# Mutating a minibinder against a bacterial four-helix bundle

An arginine sits at the binding site of our target, a bacterial four-helix bundle protein, with a lysine one helical turn away and a stretch of nonpolar and aromatic side chains alongside. An 81-residue minibinder meets this surface mainly through its first and fourth helices. All structures and binding effects here are predictions, and nothing has been measured.

Target sequence: MRDNPLAEKSYEFALKIVSLYKSVVVDKREYVLSRQLLKSGTSIGANISEANDAISKADFSAKISIAYKESLETKYWLSLLPDSEYMPEEKANQLIIKADELSKIMFSILKKQELENNNFSLIIAN

Starting binder: MDFFDLLQKVVDFKGNGDFSEEQKEEIKEGAKEVAKKIKKKHPSKAKQIDKALKRFEKAVDDNESLEEIVDAALDLGLLNL

Predicted structure:
């Protein structure tokens, strides 16, 4: 069981991405863009899982940064596929909302760590 | 086990960390079943299928990243086209 809400949310998202990939392949026979969506969408949770096992703060931040970048890429694919009529817009929008939630959490984590590590003088100067 | 079931298991198992030895065997047996089904439909691709299967099994055995394992699974499964 995961005690980390980010890990839980990203795992559930990854399973929804696999399900969506299946529907695009089966229903629309689209294999190129959907492959990119599958890879980026499942990579979010994988990098978050690796961050939970990080051996240093730098390693942790690197993994979260990769997961964050993958969430932005995933939102891009989720916007493109319905515009190209490969999936229902409503289903894509539901997943965009979830990907955006993940992005915001990861952005907050990265921003907090940057302030604690490299910009400590900004806090002290106040 | 079909290709989508294989993808689901890969994502599910890797989401809980590195594969256990039991999980590696289950995933590899599933991939062999997928490869066998694709060969039945596309016997002319047998060498490509075997190469893709071998690559996938190595990725699983080595606990490569999920991206690499998924990419190898896709290389195998999309030979069914």
């Amino acid at each position: 069981m995961r005690d980390n809400p980010l890990a839980e949310k990203s795992y559930e998202f990854a399973l929804k991405i696999v399900s969506l990939y299946k529907s695009v392949v089966v229903d629309k026979r689209e294999y190129v863009l959907s492959r990119q969506l599958l890879k980026s969408g499942t990579s979010i949770g994988a990098n978050i899982s690796e961050a939970n096992d990080a051996i240093s703060k730098a390693d942790f931040s690197a993994k979260i940064s990769i997961a964050y970048k993958e969430s932005l890429e995933t939102k891009y694919w989720l916007s493109l596929l319905p515009d190209s009529e490969y999936m229902p817009e409503e289903k894509a929008n539901q997943l965009i909302i979830k990907a955006d939630e993940l992005s915001k959490i990861m952005f907050s984590i990265l921003k907090k760590q940057e302030l604690e590590n490299n910009n400590f003088s900004l806090i002290i100067a106040n | 086990m079909d290709f989508f079931d294989l993808l689901q298991k890969v994502v599910d198992f890797k989401g809980n960390g590195d594969f256990s030895e039991e999980q590696k065997e289950e995933i590899k047996e599933g991939a062999k079943e997928v490869a066998k089904k694709i060969k039945k439909k596309h016997p002319s691709k047998a060498k490509q299928i075997d190469k893709a299967l071998k690559r996938f099994e190595k990725a699983v055995d080595d606990n490569e990243s999920l991206e690499e394992i998924v990419d190898a699974a896709l290389d195998l499964g999309l030979l069914n086209l």

Each mutation is made on the running best, initially the starting binder, and compared with it.

## E67L

Problem: Binder E67, on helix 4, rests against target K39, near the like-charged target E70. What does a neutral leucine do here?

Solution: E67L is computed to be strongly unfavorable. No reliable pose emerges. Attraction to K39 may outweigh any repulsion from E70.

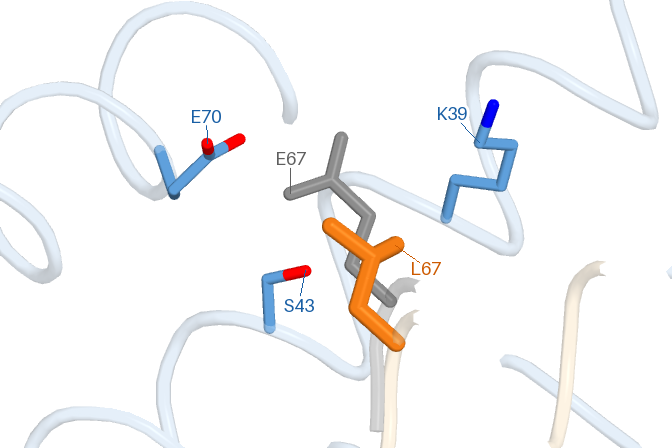
E67L, with the old side chain gray, the new one orange, and target K39, S43 and E70 blue. In every panel, a dashed line is a polar contact in that particular model; a bond that most other predictions lack is treated as absent in the text.

## D75W

Problem: Binder D75, on helix 4, forms a salt bridge with target R35. How does tryptophan compare?

Solution: The swap is computed to be unfavorable, and the binder's placement becomes uncertain. Aromatic rings can stack on arginine, but that apparently cannot replace this charge pair.

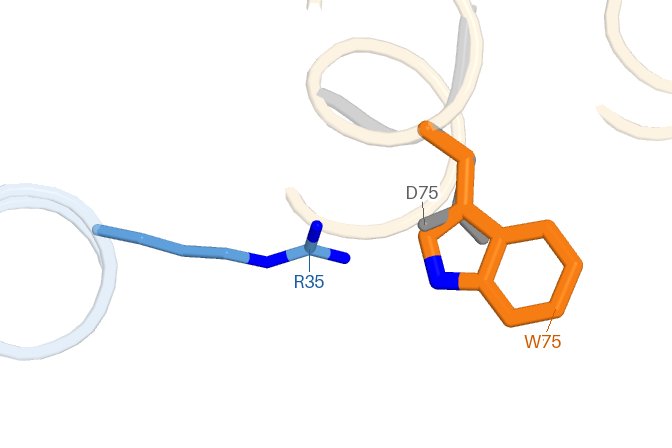
D75W overlaid on the earlier pose, with target R35.

## D75E

Problem: What if binder D75 keeps its charge opposite target R35 but lengthens to glutamate?

Solution: This design is computed to be highly unfavorable. It has no dependable pose, suggesting that the salt bridge needs aspartate's shorter reach as well as its charge.

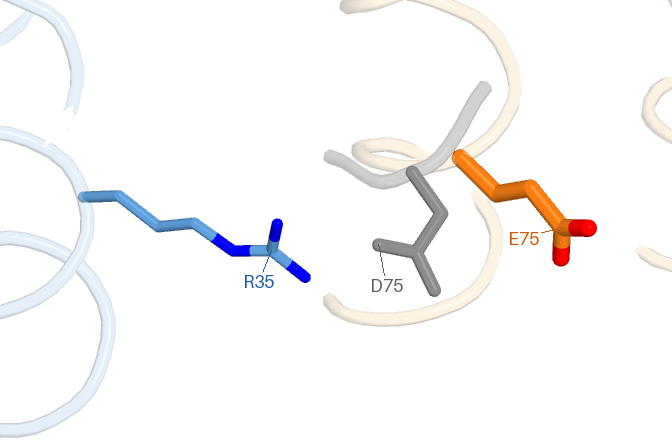
D75E beside target R35.

## L7Y

Problem: Binder L7, on helix 1, lies against target Y21 and L38. What happens with tyrosine?

Solution: Tyrosine is computed to be very unfavorable, leaving the complex poorly defined. Its rigid ring and polar hydroxyl probably suit this nonpolar spot badly.

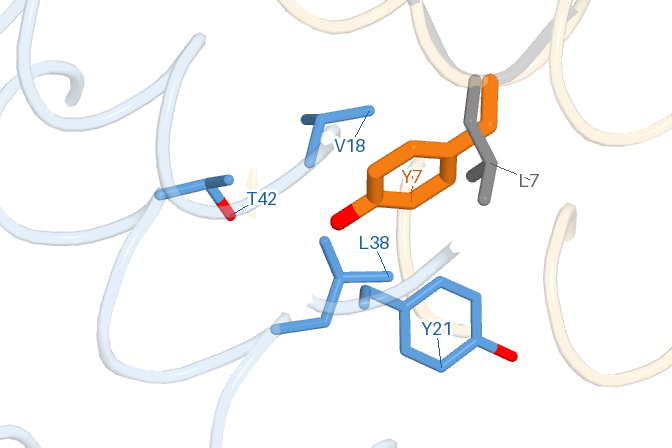
L7Y overlaid on the earlier pose, with target V18, Y21, L38 and T42.

## F4I

Problem: Binder F4, on helix 1, nestles among target Y21, K22, V25 and V26. How does isoleucine fare?

Solution: F4I is computed to be strongly unfavorable, with no trustworthy pose. Isoleucine is hydrophobic too, but its branched shape probably cannot cover the patch as a flat ring does.

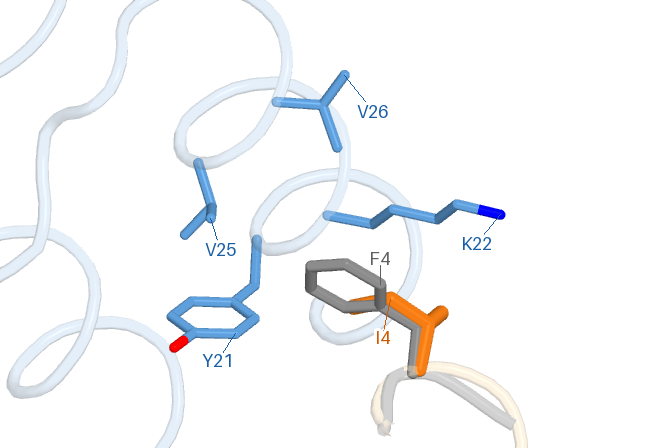
F4I overlaid on the earlier pose, with target Y21, K22, V25 and V26.

## D71A

Problem: Binder D71, on helix 4, forms salt bridges with target R35 and K39, plus a backbone hydrogen bond with R35. What does trimming it to alanine do?

Solution: The trim is computed to be highly unfavorable. The binder finds no settled position, plausibly because both salt bridges go at once.

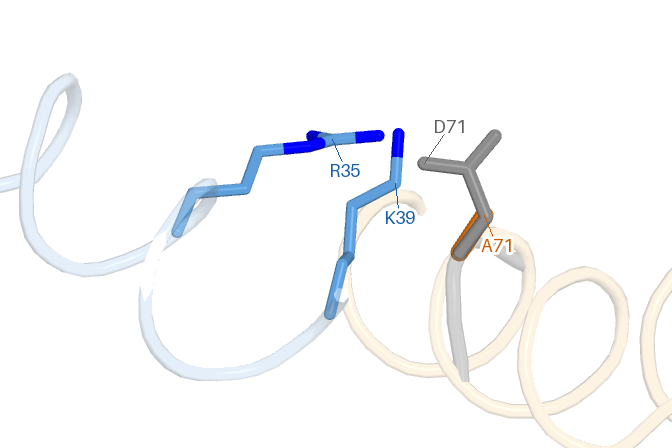
D71A beside target R35 and K39.

## D71Q

Problem: What if glutamine replaces binder D71 opposite target R35 and K39?

Solution: This too is computed to be very unfavorable, and the pose is unreliable. An amide can hydrogen bond, but two positive neighbors likely call for a negative charge.

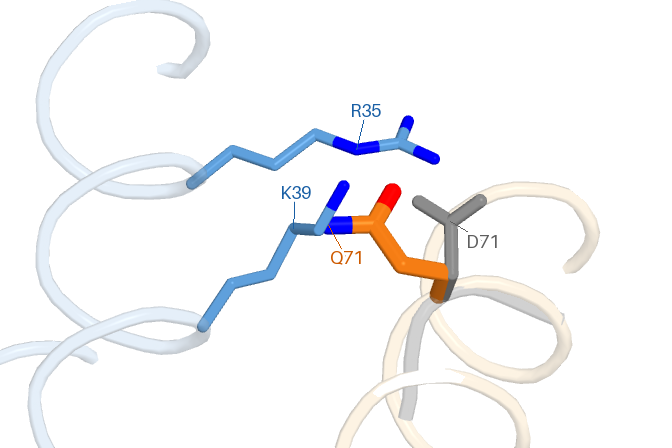
D71Q overlaid on the earlier pose, with target R35 and K39.

## F4D

Problem: Binder F4 contacts target K22 along with Y21, V25 and V26. What does aspartate do near that lysine?

Solution: The mutation is computed to be strongly unfavorable. No clear pose results. Losing the ring and pressing a charge against valines probably costs more than K22 could repay.

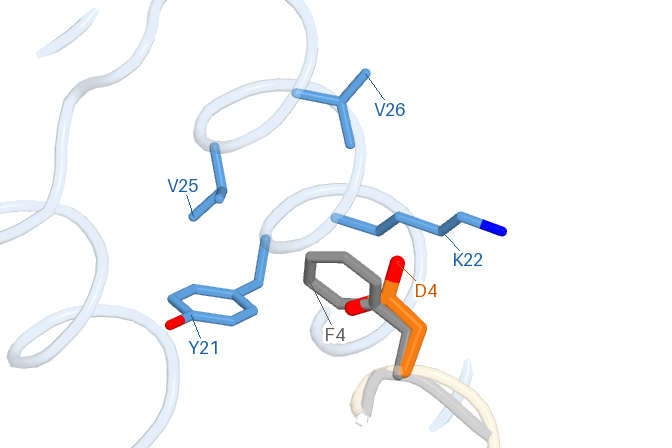
F4D overlaid on the earlier pose, with target Y21, K22, V25 and V26.

## F3Y

Problem: Binder F3, on helix 1, only grazes target Y21. What does tyrosine's added hydroxyl change?

Solution: F3Y is computed to be unfavorable, and the pose becomes doubtful. The faint original contact does not explain why.

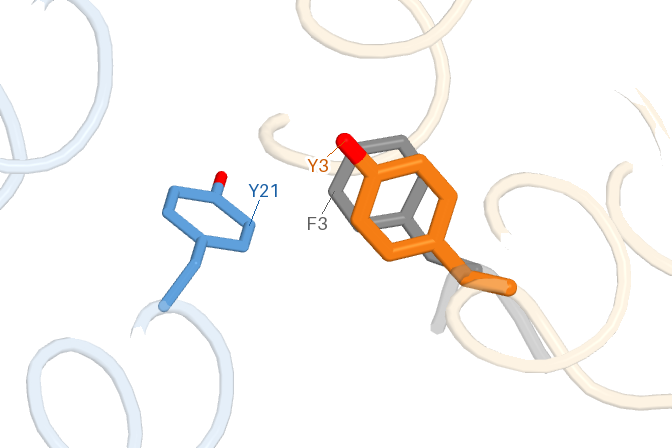
F3Y beside target Y21.

## Q8W

Problem: Binder Q8, on helix 1, brushes target L15 and V18. How does tryptophan fare beside this nonpolar pair?

Solution: It is computed to be highly unfavorable, with no credible placement. The bulky ring may keep helix 1 from seating.

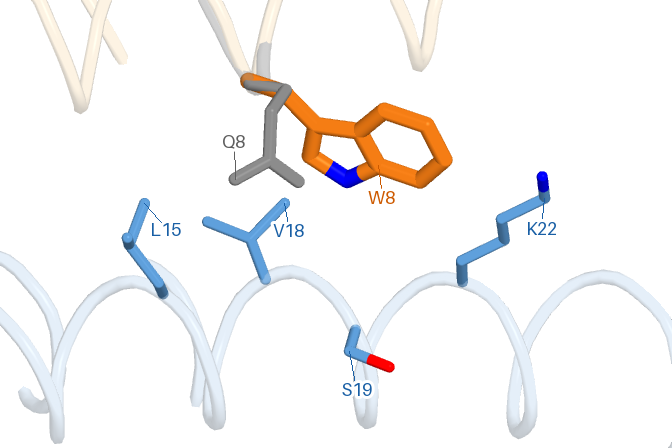
Q8W overlaid on the earlier pose, with target L15, V18, S19 and K22.

## N16K

Problem: Binder N16, on helix 1, makes no consistent contact with the target. What happens with lysine?

Solution: N16K is computed to be favorable and becomes the running best. K16 lies against target Y11, binder D12 now packs there too, and binder E67 gains a salt bridge with target K39. Lysine's long hydrocarbon stem probably reaches a ring that asparagine cannot.

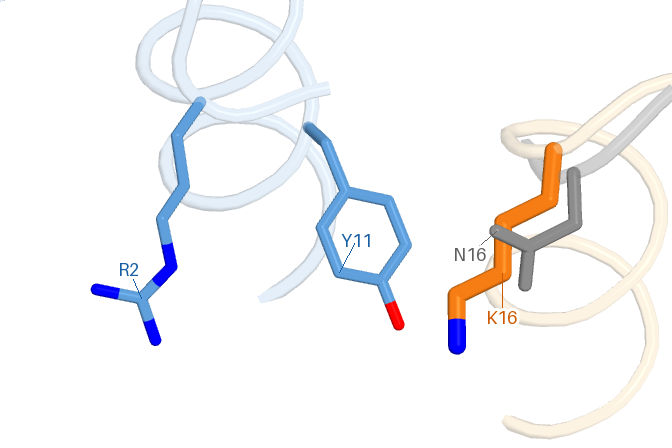
N16K with target R2 and Y11.

## F4L

Problem: With N16K carried forward, binder F4 still sits among target Y21, K22, V25 and V26. How does leucine compare?

Solution: Leucine is computed to be very unfavorable and yields no reliable pose. Together with isoleucine and aspartate, it points to a need for phenylalanine's broad nonpolar face.

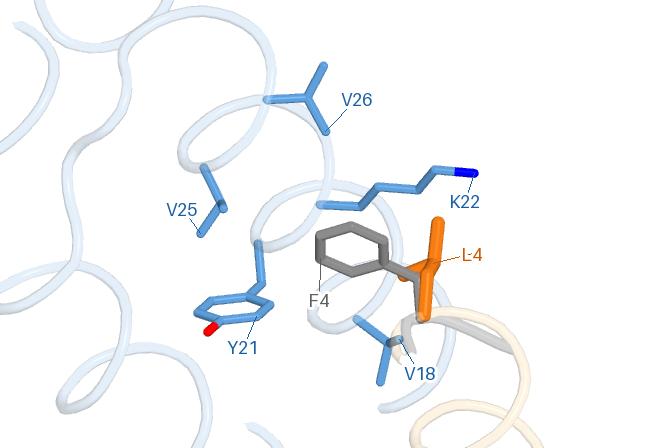
F4L overlaid on the earlier pose, with target V18, Y21, K22, V25 and V26.

## D71Q on the N16K design

Problem: Binder D71 still bridges target R35 and K39. What does glutamine do in this background?

Solution: It is again computed to be strongly unfavorable, with an uncertain pose. The contacts gained with K16 apparently cannot make up for the missing charge.

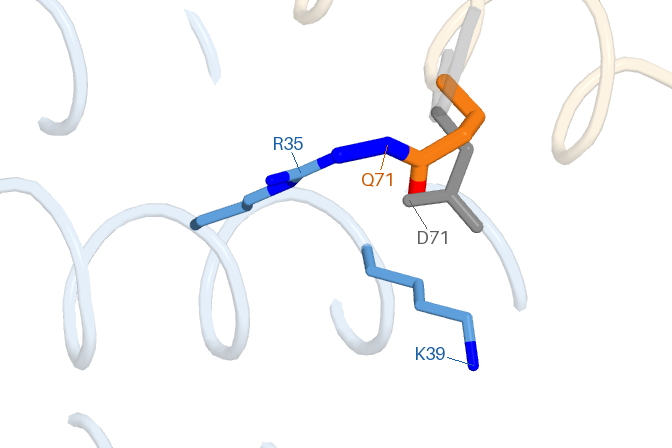
D71Q beside target R35 and K39.

## L7A

Problem: Binder L7 touches target Y21 and L38. What if it shrinks to alanine?

Solution: The design is computed to be highly unfavorable and has no well-defined pose. Alanine likely leaves a gap where tyrosine may crowd, suggesting a preference for a medium-sized hydrophobe.

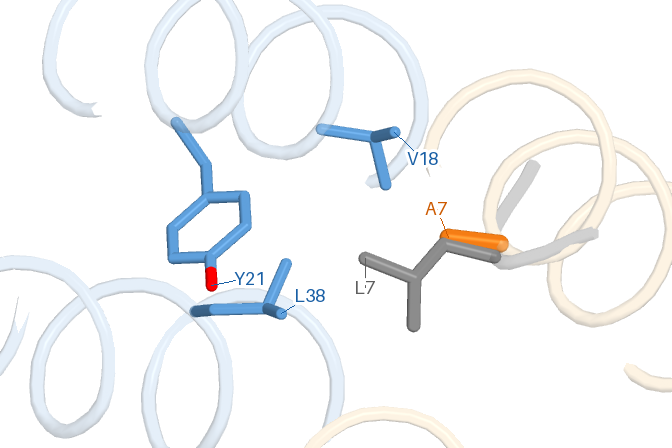
L7A with target V18, Y21 and L38.

## D75W on the N16K design

Problem: Binder D75 remains paired with target R35. How does tryptophan fare now?

Solution: Against this running best, it is computed to be very unfavorable. No dependable pose appears, again consistent with losing a useful salt bridge.

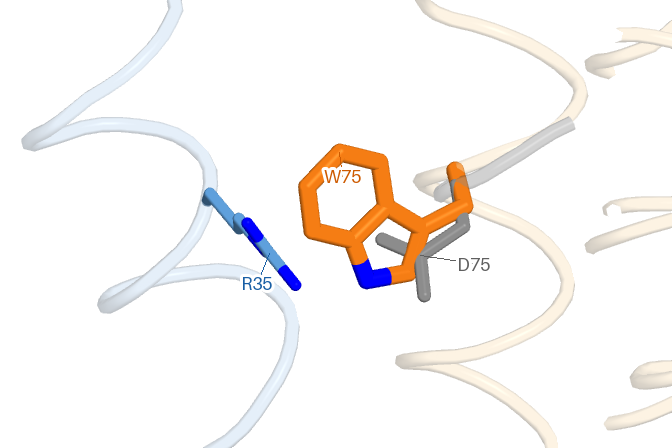
D75W beside target R35.

## V70L

Problem: Binder V70, on helix 4, leans on target L38. What does the longer leucine do?

Solution: The mutation is computed to be favorable and joins N16K in the running best. L70 only skims target L38 and T42, while binder L7 loses its packing against L38, so the contacts do not explain the gain. Leucine's greater tendency to form helices may contribute.

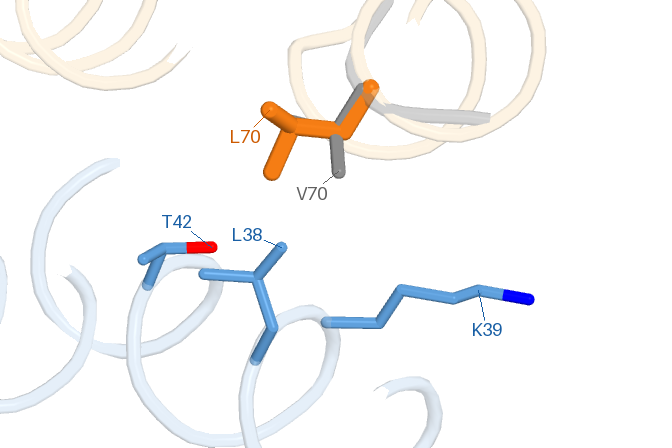
V70L with target L38, K39 and T42.

## D12E

Problem: Binder D12, on helix 1, hydrogen bonds to target Y11 and rests against it. What changes with glutamate?

Solution: Glutamate is computed to be favorable, so the running best now carries D12E/N16K/V70L. E12 meets Y11 through a backbone hydrogen bond, without the earlier packing. These contacts offer no clear explanation, though glutamate may suit the helix better than aspartate.

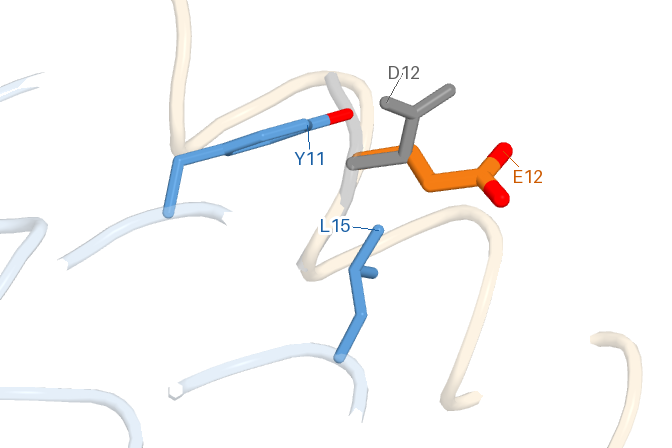
D12E with target Y11 and L15.

## G15D

Problem: Binder G15, on helix 1, lightly touches target Y11 and S49. What happens with aspartate?

Solution: G15D is computed to be strongly unfavorable, leaving the binder's position unresolved. Glycine may permit a close approach that a charged side chain blocks.

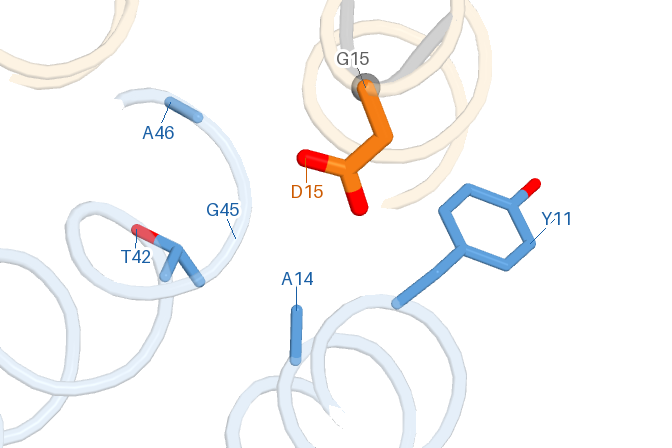
G15D overlaid on the earlier pose, with target Y11, A14, T42, G45 and A46.

## Q8D

Problem: Binder Q8 now makes just a glancing contact with target V18. How does aspartate compare?

Solution: The change is computed to be highly unfavorable. The binder adopts a different pose, in which D8 lies against target R35 and forms a salt bridge with it. That pairing apparently fails to compensate for leaving the earlier arrangement.

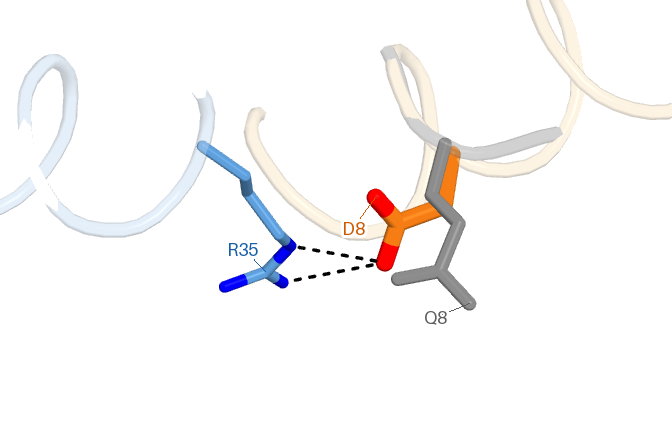
Q8D with target R35, the old binder overlaid on the new pose.

## The overall best: D12E/N16K/V70L

This design is computed to be far more favorable than the start, and its interface is predicted with confidence.

Final binder: MDFFDLLQKVVEFKGKGDFSEEQKEEIKEGAKEVAKKIKKKHPSKAKQIDKALKRFEKAVDDNESLEEILDAALDLGLLNL

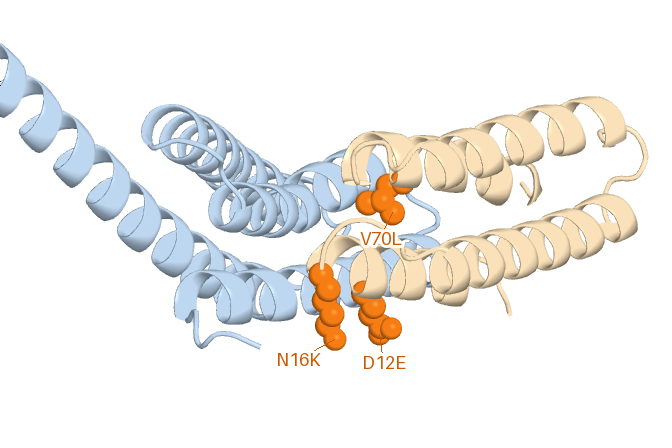
The whole final complex, with the target pale blue, the binder pale orange and the D12E/N16K/V70L side chains as orange spheres.

## What this target wants

On binder helix 4, the predictions favor acids facing target R35 and K39: E67 pairs with the lysine, D75 with the arginine and D71 with both. Length seems to matter at position 75, where even glutamate is disfavored. Leucine is preferred to valine at position 70, and rests on target T42 in the final model.

On helix 1, they favor phenylalanine at position 4, against target Y21, K22, V25 and V26, and a medium-sized leucine at position 7. Near target Y11, they prefer the longer glutamate and lysine at binder positions 12 and 16. Binder V11, L66, L74 and L81 add nonpolar contacts in the model, though no mutation tests them.

The predictions argue against neutralizing those helix 4 acids, removing the ring of binder F4 or resizing L7. Light contacts also deserve care, since tyrosine at binder position 3, tryptophan or aspartate at 8, and aspartate at 15 are all computed to be unfavorable.